Client: A helical glycine, offering no side chain at all, lies amid the site on my target, a nucleotidyltransferase from a Planctomycetota bacterium.

The target is: MRLDLTNLGNAVDSLEAALKALGSCQGESFSVEIRETIKAGVVQNFEISYEMGWKFMKRWITGKLGTAALEGLSRKELFRLAGENGFIDNVEGWILFHHLRNQTTHTYSSDRADEVLDASPNLLSACRKLYQVIAKDND

My starting 65-residue minibinder is: DDDDDDDDDDDDDDDADFGKFYNFDNPKLRKGYLRHIRTMKRLLKRIDNPEEKEVLREFLKKMLA

Co-folded model of the target and the binder:
């Protein structure tokens, strides 16, 4: 069993770059337009990294436990199963990421964007840990 | 309660190996990602502030990598 980690790795790198850009745009020389564009980029990359994270988690579990283990599971049940098997160490964090992802899919709000921005460093860390778990046991 | 994400993945796109655009199962995320890249490219053509240009250029470079 071997997963191609390229897409997960690219998502992690892109989210990291978005967060670096966010940190770099805090100076007064940056217009509101540019700061808001970078914030939107962090939100976009949060959504991508969340998607890659749970889909790679699902693929990894399928390889370890078989497809039947995943039938009928909700997203939250997927995260609990991954935690029970040691594939992730912060089940509550992943549940929060799922909640935030669902709230931002159709409507941009300043308050919702700020919650996503605040959670994004934790999502980056969680996806890196998942990457390392898979890479360690990957063929 | 939160299972509405699981039913959108039936698009079997043989051309989906675009390299830098990630081979996403979710076409809405791919479209949003590409739209954001296009937005940053458009801004880079018209802004004059070198600090803004440098930050956006480095971010765009990583999204395209």
């Amino acid at each position: 069993m071997r997963l191609d980690l390229t897409n997960l790795g690219n998502a992690v790198d892109s989210l990291e770059a978005a967060l670096k850009a966010l940190g770099s745009c805090q100076g007064e020389s940056f217009s509101v337009e540019i700061r808001e564009t970078i914030k939107a980029g962090v939100v976009q990359n949060f959504e991508i990294s969340y998607e890659m994270g749970w889909k790679f988690m699902k693929r990894w579990i399928t390889g370890k436990l078989g497809t039947a283990a995943l039938e009928g599971l909700s997203r939250k049940e997927l995260f609990r199963l991954a935690g029970e098997n040691g594939f992730i160490d912060n089940v509550e964090g992943w549940i929060l990421f799922h909640h935030l992802r669902n709230q931002t899919t159709h409507t941009y709000s300043s308050d919702r964007a700020d919650e996503v921005l605040d959670a994004s460093p934790n999502l980056l860390s969680a996806c890196r840990k998942l990457y390392q778990v898979i890479a360690k046991d990957n063929d | 309660d939160d299972d509405d994400d699981d039913d959108d993945d039936d698009d079997d796109d043989d051309d989906a190996d675009f390299g830098k655009f990630y081979n996403f199962d979710n076409p809405k995320l791919r479209k949003g990602y590409l739209r954001h890249i296009r937005t940053m490219k458009r801004l880079l053509k018209r802004i004059d502030n070198p600090e803004e240009k440098e930050v956006l250029r480095e971010f765009l470079k990583k999204m395209l990598a």

Consultant: All structures and outcomes here are computed, so each verdict comes from a prediction rather than an experiment. Each binder mutant is made from, and compared with, the best design so far, called the reference.

Client: Characterise the outcome of Y22N, L56T and F59K.

Consultant: Predicted binding is greatly impaired, with no reliable pose. In the reference, loop residue Y22 touches target N10 and A11, while second-helix L56 and F59 cover target I38, A17, A18, A21 and G41. Polar replacements probably suit that nonpolar patch badly.

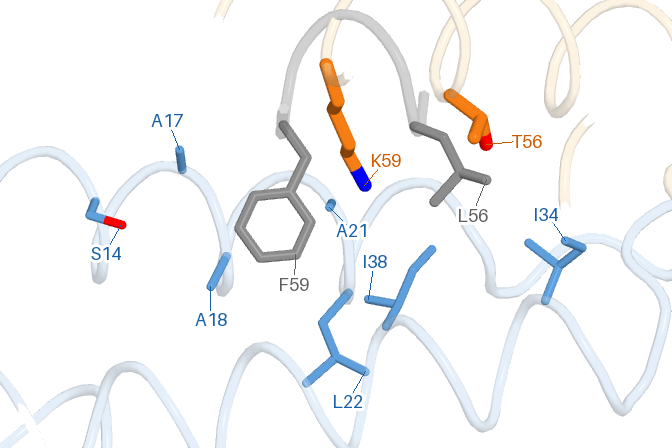
F59K and L56T laid onto the reference pose near target A18, A21 and I38, with old side chains gray, new ones orange and target residues blue. Dashes in these pictures mark polar contacts in a single prediction; some don't hold up in repeat predictions, and the text doesn't count them.

Client: Is the binder worse after Y22M, I47V and N49D?

Consultant: No, it is predicted to bind about the same. The pose shifts, taking M22 to target K55 and F56. Between the binder's helices, V47 only grazes target I34, and D49 loses the hydrogen bond to target S29. New contacts, including binder Y33 with target S14, may compensate.

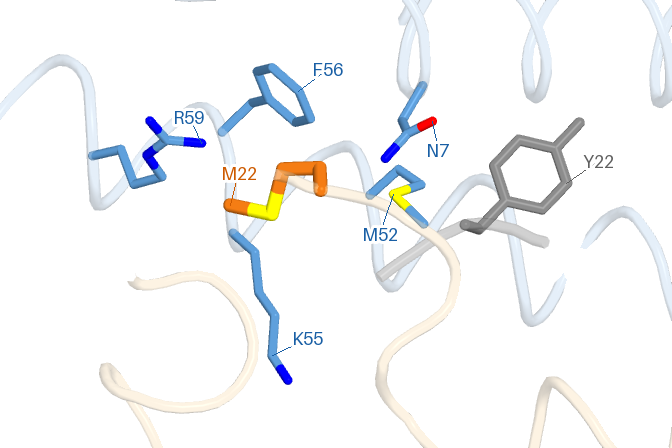
Y22M near target K55 and F56, with the old binder laid onto the new pose.

Client: Would the Y22F, R46V mutant bind less well?

Consultant: No, about as well in the prediction. F22, lacking the hydroxyl, leaves target N10 and A11 for I48. First-helix V46 gives up a salt bridge to target E33, which suggests that pairing is dispensable.

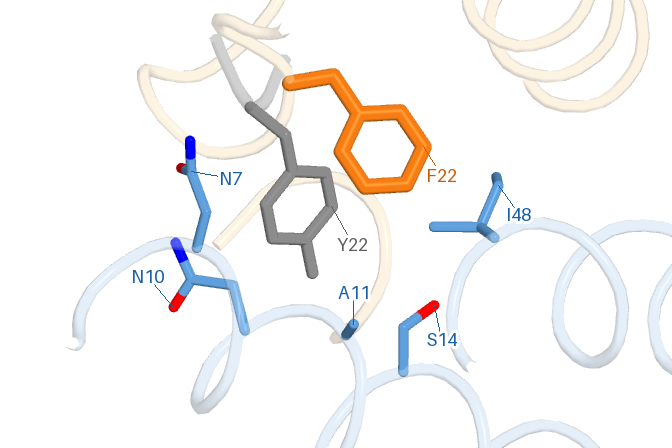
Y22F near target N10, A11 and I48.

Client: Is the E52D, F59M mutant a poorer binder?

Consultant: Yes, a poorer predicted binder. M59 still covers target A18, A21 and G41. In the second helix, the shorter D52 loses the hydrogen bonds to target S31, and binder N49 and E51 release target S29. Lost reach is a plausible cause, though neither edit is isolated.

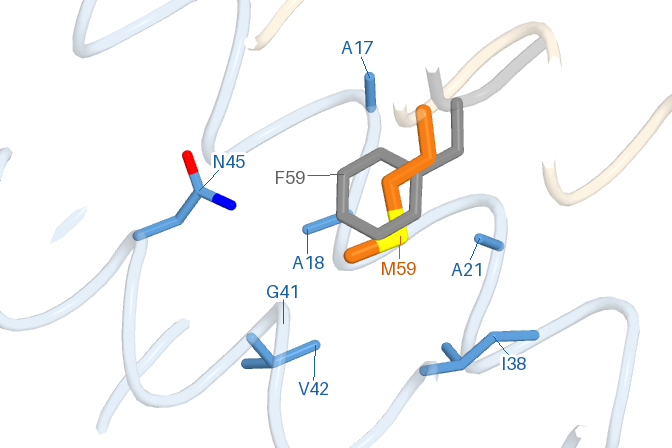
F59M near target A18, A21, I38 and G41.

Client: Is binding diminished with L29F, M40F and E52F?

Consultant: Yes, predicted binding is greatly diminished. In the reference, first-helix L29 lies against target E47 and E51, M40 grazes target T37, and E52 bonds to target S31. The rings may crowd the interface, but no dependable pose emerges to show it.

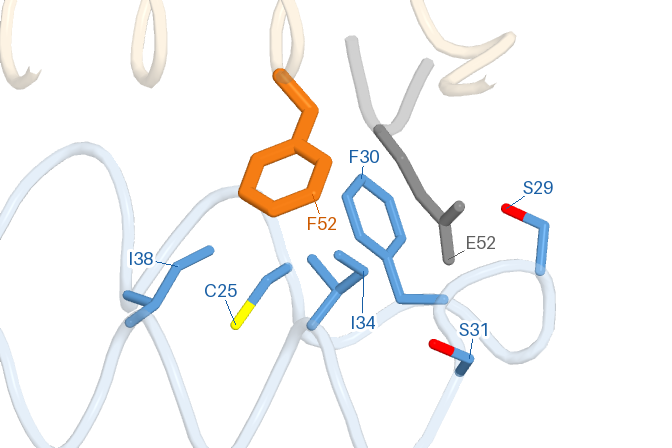
E52F laid onto the reference pose near target F30, S31 and I34.

Client: What is the outcome of K41R, I47L and F59L?

Consultant: Predicted binding is unchanged. Binder position 41 stays off the target, L47 only brushes target I34, and L59 keeps target A17, A18 and A21 covered. That patch apparently accepts a nonpolar side chain without a ring.

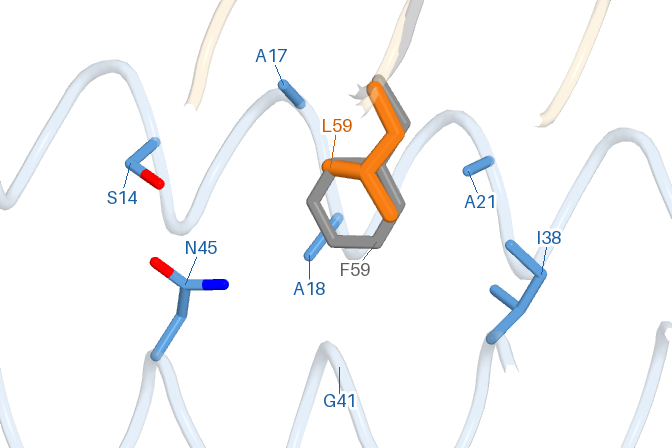
F59L near target A17, A18 and A21.

Client: Is the binder worse after D2R, L29F and K62R?

Consultant: Yes, it is predicted to bind worse. R2, in the acidic tail, loses a salt bridge to target K76, and F29 keeps target E51 but loses E47. Second-helix R62 still meets target A17 but approaches K20, where like charges may repel.

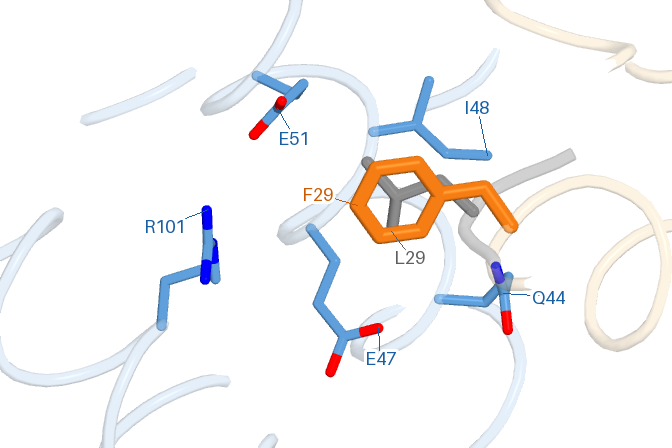
L29F near target E47 and E51.

Client: Would the F24I, L43I, L56H mutant bind less well?

Consultant: Yes, less well, as modelled. Loop residue I24 retains target I48 and M52. First-helix I43, however, keeps target T37 while losing E33 and I34, and the more polar H56 leaves target I38. Looser packing along this target helix probably matters.

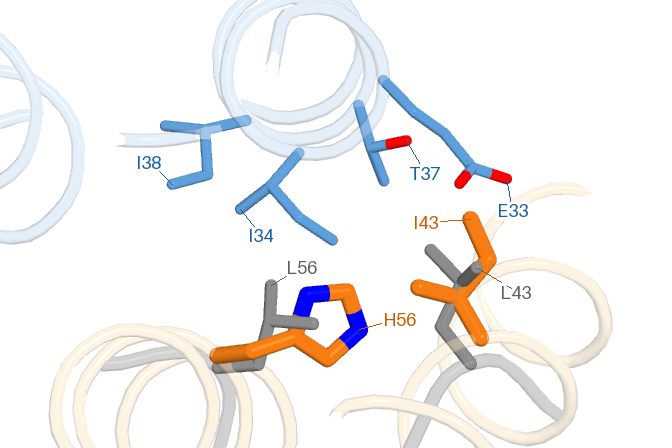
L43I and L56H near target E33, I34, T37 and I38.

Client: Is the N23M, N26E mutant a poorer binder?

Consultant: No, it is predicted to be equivalent. Both loop asparagines only skim the target, as does M23. E26 gains a salt bridge to target K55 but sits near target E51, so attraction and repulsion may cancel.

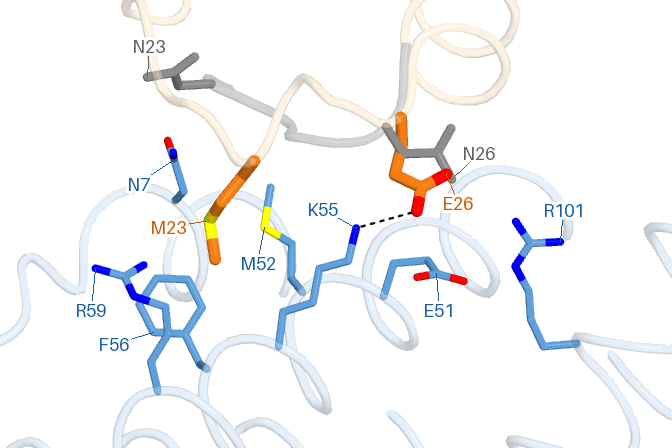
N26E and N23M near target N7, E51 and K55.

Client: Is binding diminished with D2K and E52V?

Consultant: Yes, computed binding is diminished. K2 forfeits the salt bridge to target K76. V52 still rests against target F30 and I34 but lacks glutamate's hydrogen bonds to S31, hinting that packing alone is insufficient there.

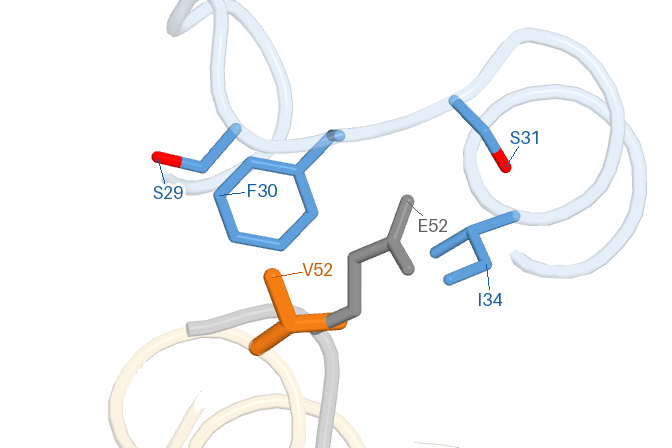
E52V near target F30, S31 and I34.

Client: Characterise the outcome of L29A, Y33V and F59L.

Consultant: Predicted binding is impaired. A29 hardly reaches target E47 and loses E51, V33 keeps target I48, and L59 covers target A17 and A18 but not A21 or G41. Since an earlier mutant tolerates F59L, the smaller first-helix side chains are the likelier cause.

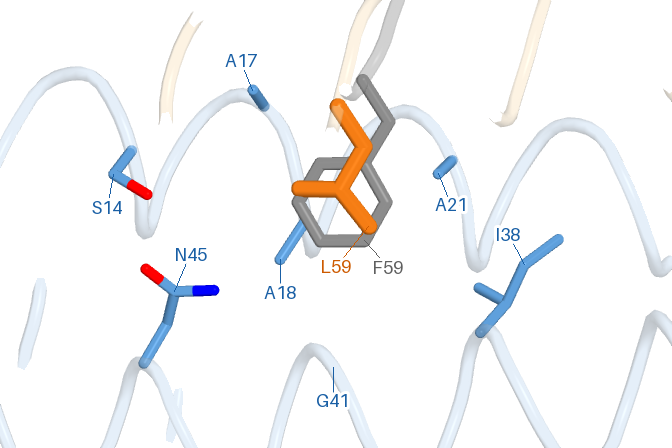
F59L near target A17, A18 and G41.

Client: Is the binder worse after H36M and A65Q?

Consultant: No, it is predicted to bind better, and becomes the reference. First-helix M36 covers target A40 and G41 as histidine does, while the previously free end position, now Q65, grazes target N10. Flexible, nonpolar methionine may fit that shallow surface better, but the contacts don't settle the cause.

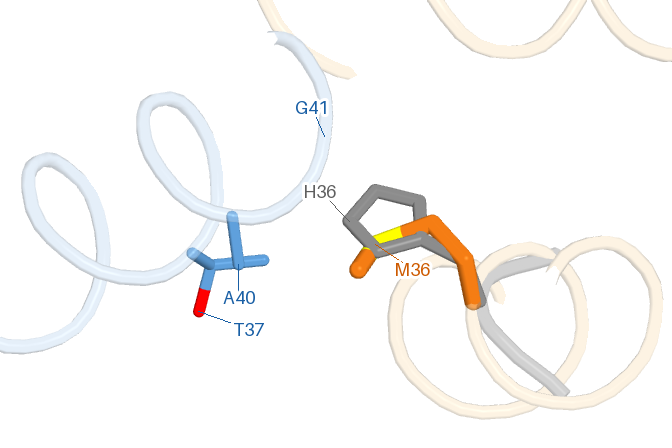
H36M near target T37, A40 and G41.

Client: Would the F21N, Y33S, F59A mutant bind less well than this reference?

Consultant: Yes, far less well in the prediction, and the pose moves. Loop residue N21 loses phenylalanine's packing against target N10, A11 and I48. S33 trades target S14 and I48 for Q44, and A59 scarcely reaches target A17 and A21. Removing these rings probably uncovers too much nonpolar surface.

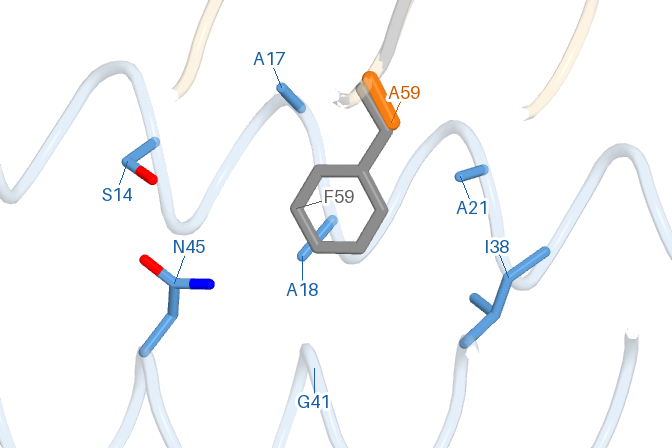
F59A near target A17, A18, A21 and G41.

Client: Is the R46N, F59A mutant a poorer binder?

Consultant: Yes, a poorer one, as modelled. N46 loses the bridge to target E33, A59 largely vacates the target's alanine patch, and binder L56 leaves target I34 and I38. The R46V mutant tolerates losing that bridge, so suspicion falls on A59.

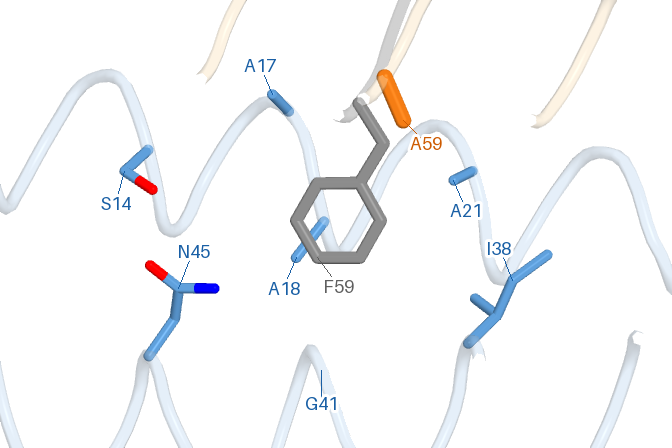
F59A near target A17, A21 and I38.

Client: Is binding diminished with G19V, F21N and N26D?

Consultant: No, predicted binding is undiminished. Binder position 19 stays free, and N21 sheds the ring's packing, merely grazing target N7. D26 exchanges a hydrogen bond to target E51 for a salt bridge to R101, perhaps offsetting that loss. The reference stays.

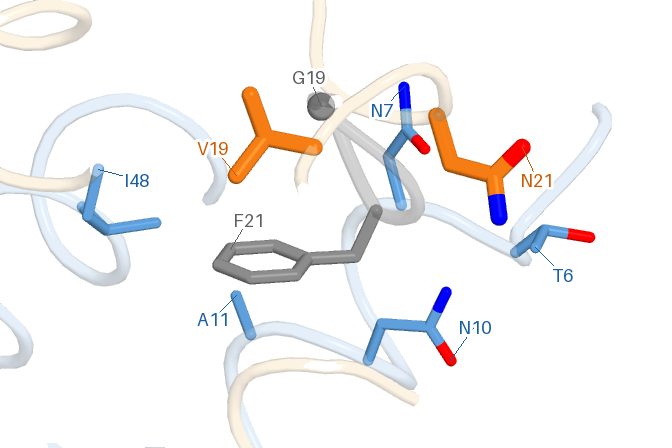
F21N and G19V near target N7, N10, A11 and I48.

Client: What is the outcome of V55Y and Q65L?

Consultant: Predicted binding is greatly impaired. Second-helix V55 fits against target A21, S24 and F30. Tyrosine also reaches target C25 and I38, but the pose shifts and binder N49 and E51 lose target S29. L65 loses only a glancing contact with target N10, so tyrosine's bulk is the likelier problem.

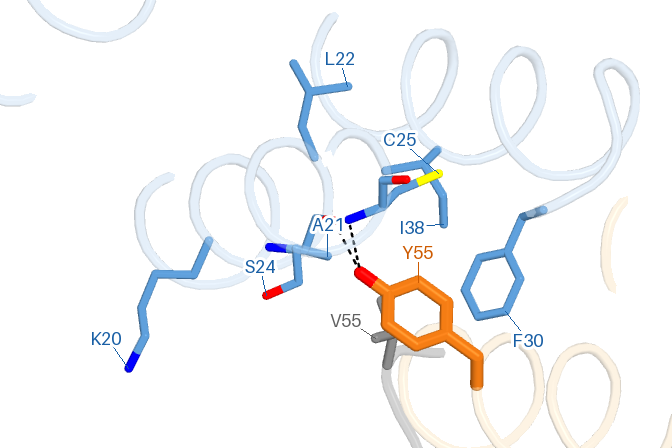
V55Y near target A21, S24, C25 and F30.

Client: Is the binder worse after F21N, N26D and F59M?

Consultant: No, it is predicted to bind better, and becomes the reference. N21 replaces ring packing with a backbone hydrogen bond to target N7, and D26 again pairs with target R101. M59 keeps target A18 and G41, trading A17 and A21 for I38. The loop edits are neutral alongside G19V, which points toward methionine's fit, but F59M also appears in the poorer E52D mutant, so the combination may matter.

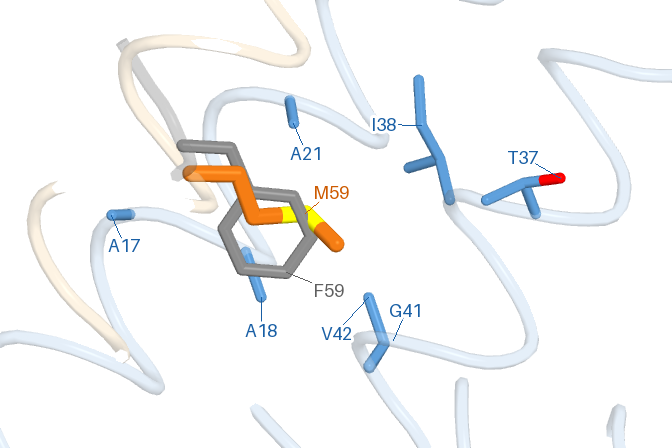
F59M near target A18, I38 and G41.

Client: Would the D25R, E52I, K62M mutant bind less well?

Consultant: Yes, it is expected to bind far less well, in a shifted pose. Reversing the charge at loop position 25 removes a salt bridge to target K55. I52 keeps its packing but loses the bonds to target S31, while M62 retains target S14 and A17 and adds D13. The lost polar pairings probably dominate.

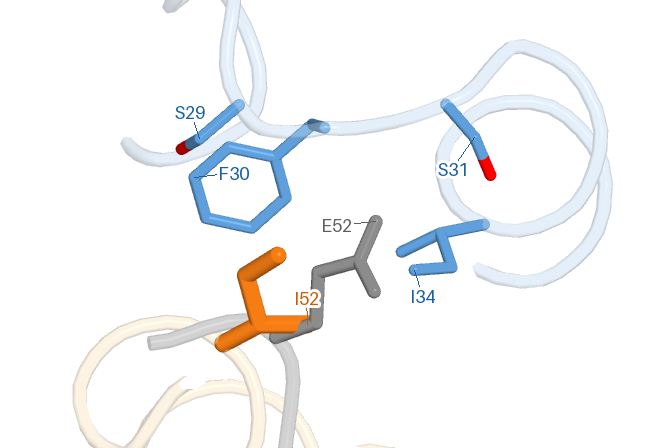
E52I near target F30, S31 and I34.

Client: Is binding diminished with D12E and M59A?

Consultant: Yes, predicted binding is greatly diminished. Tail position 12 has no lasting contact either way. A59 gives up target A18, I38 and G41, and binder Y22 also loses contacts. Alanine again seems too short for this patch.

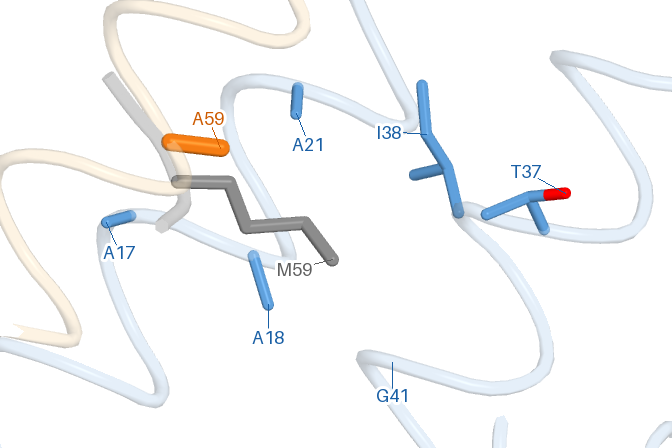
M59A near target A18, I38 and G41.

Client: Which design is best overall?

Consultant: The predictions favor the one carrying F21N, N26D, H36M, F59M and A65Q, which ranks above the start and has a confidently modelled interface.

Its sequence is: DDDDDDDDDDDDDDDADFGKNYNFDDPKLRKGYLRMIRTMKRLLKRIDNPEEKEVLREMLKKMLQ

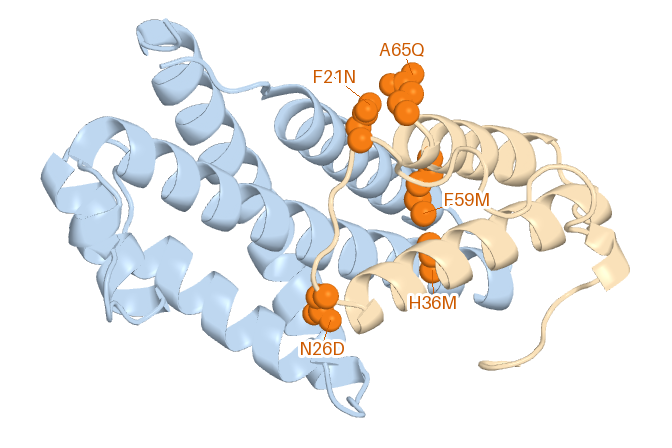
The final complex, with the target pale blue, the binder pale orange and side chains that differ from the start as orange spheres.

Client: What does this target want from a binder?

Consultant: Since the edits come in groups, these are inferences. The predictions favor substantial nonpolar side chains over the target's small residues around A18, A40 and G41. The best design has methionine at binder positions 36 and 59, with phenylalanine or leucine also workable at 59. They favor keeping binder L29, Y33, L43 and L56 along the target's helices, and a compact V55 beside target F30.

At the edges, they favor matched polar groups: binder E52 reaching target S31, and acidic D25 and D26 facing target K55 and R101. Binder positions 22, 46 and 47 appear more forgiving. They disfavor alanine or lysine at 59, a bulky ring at 55, a shorter or nonpolar residue at 52, and positive charges beside the target's lysines.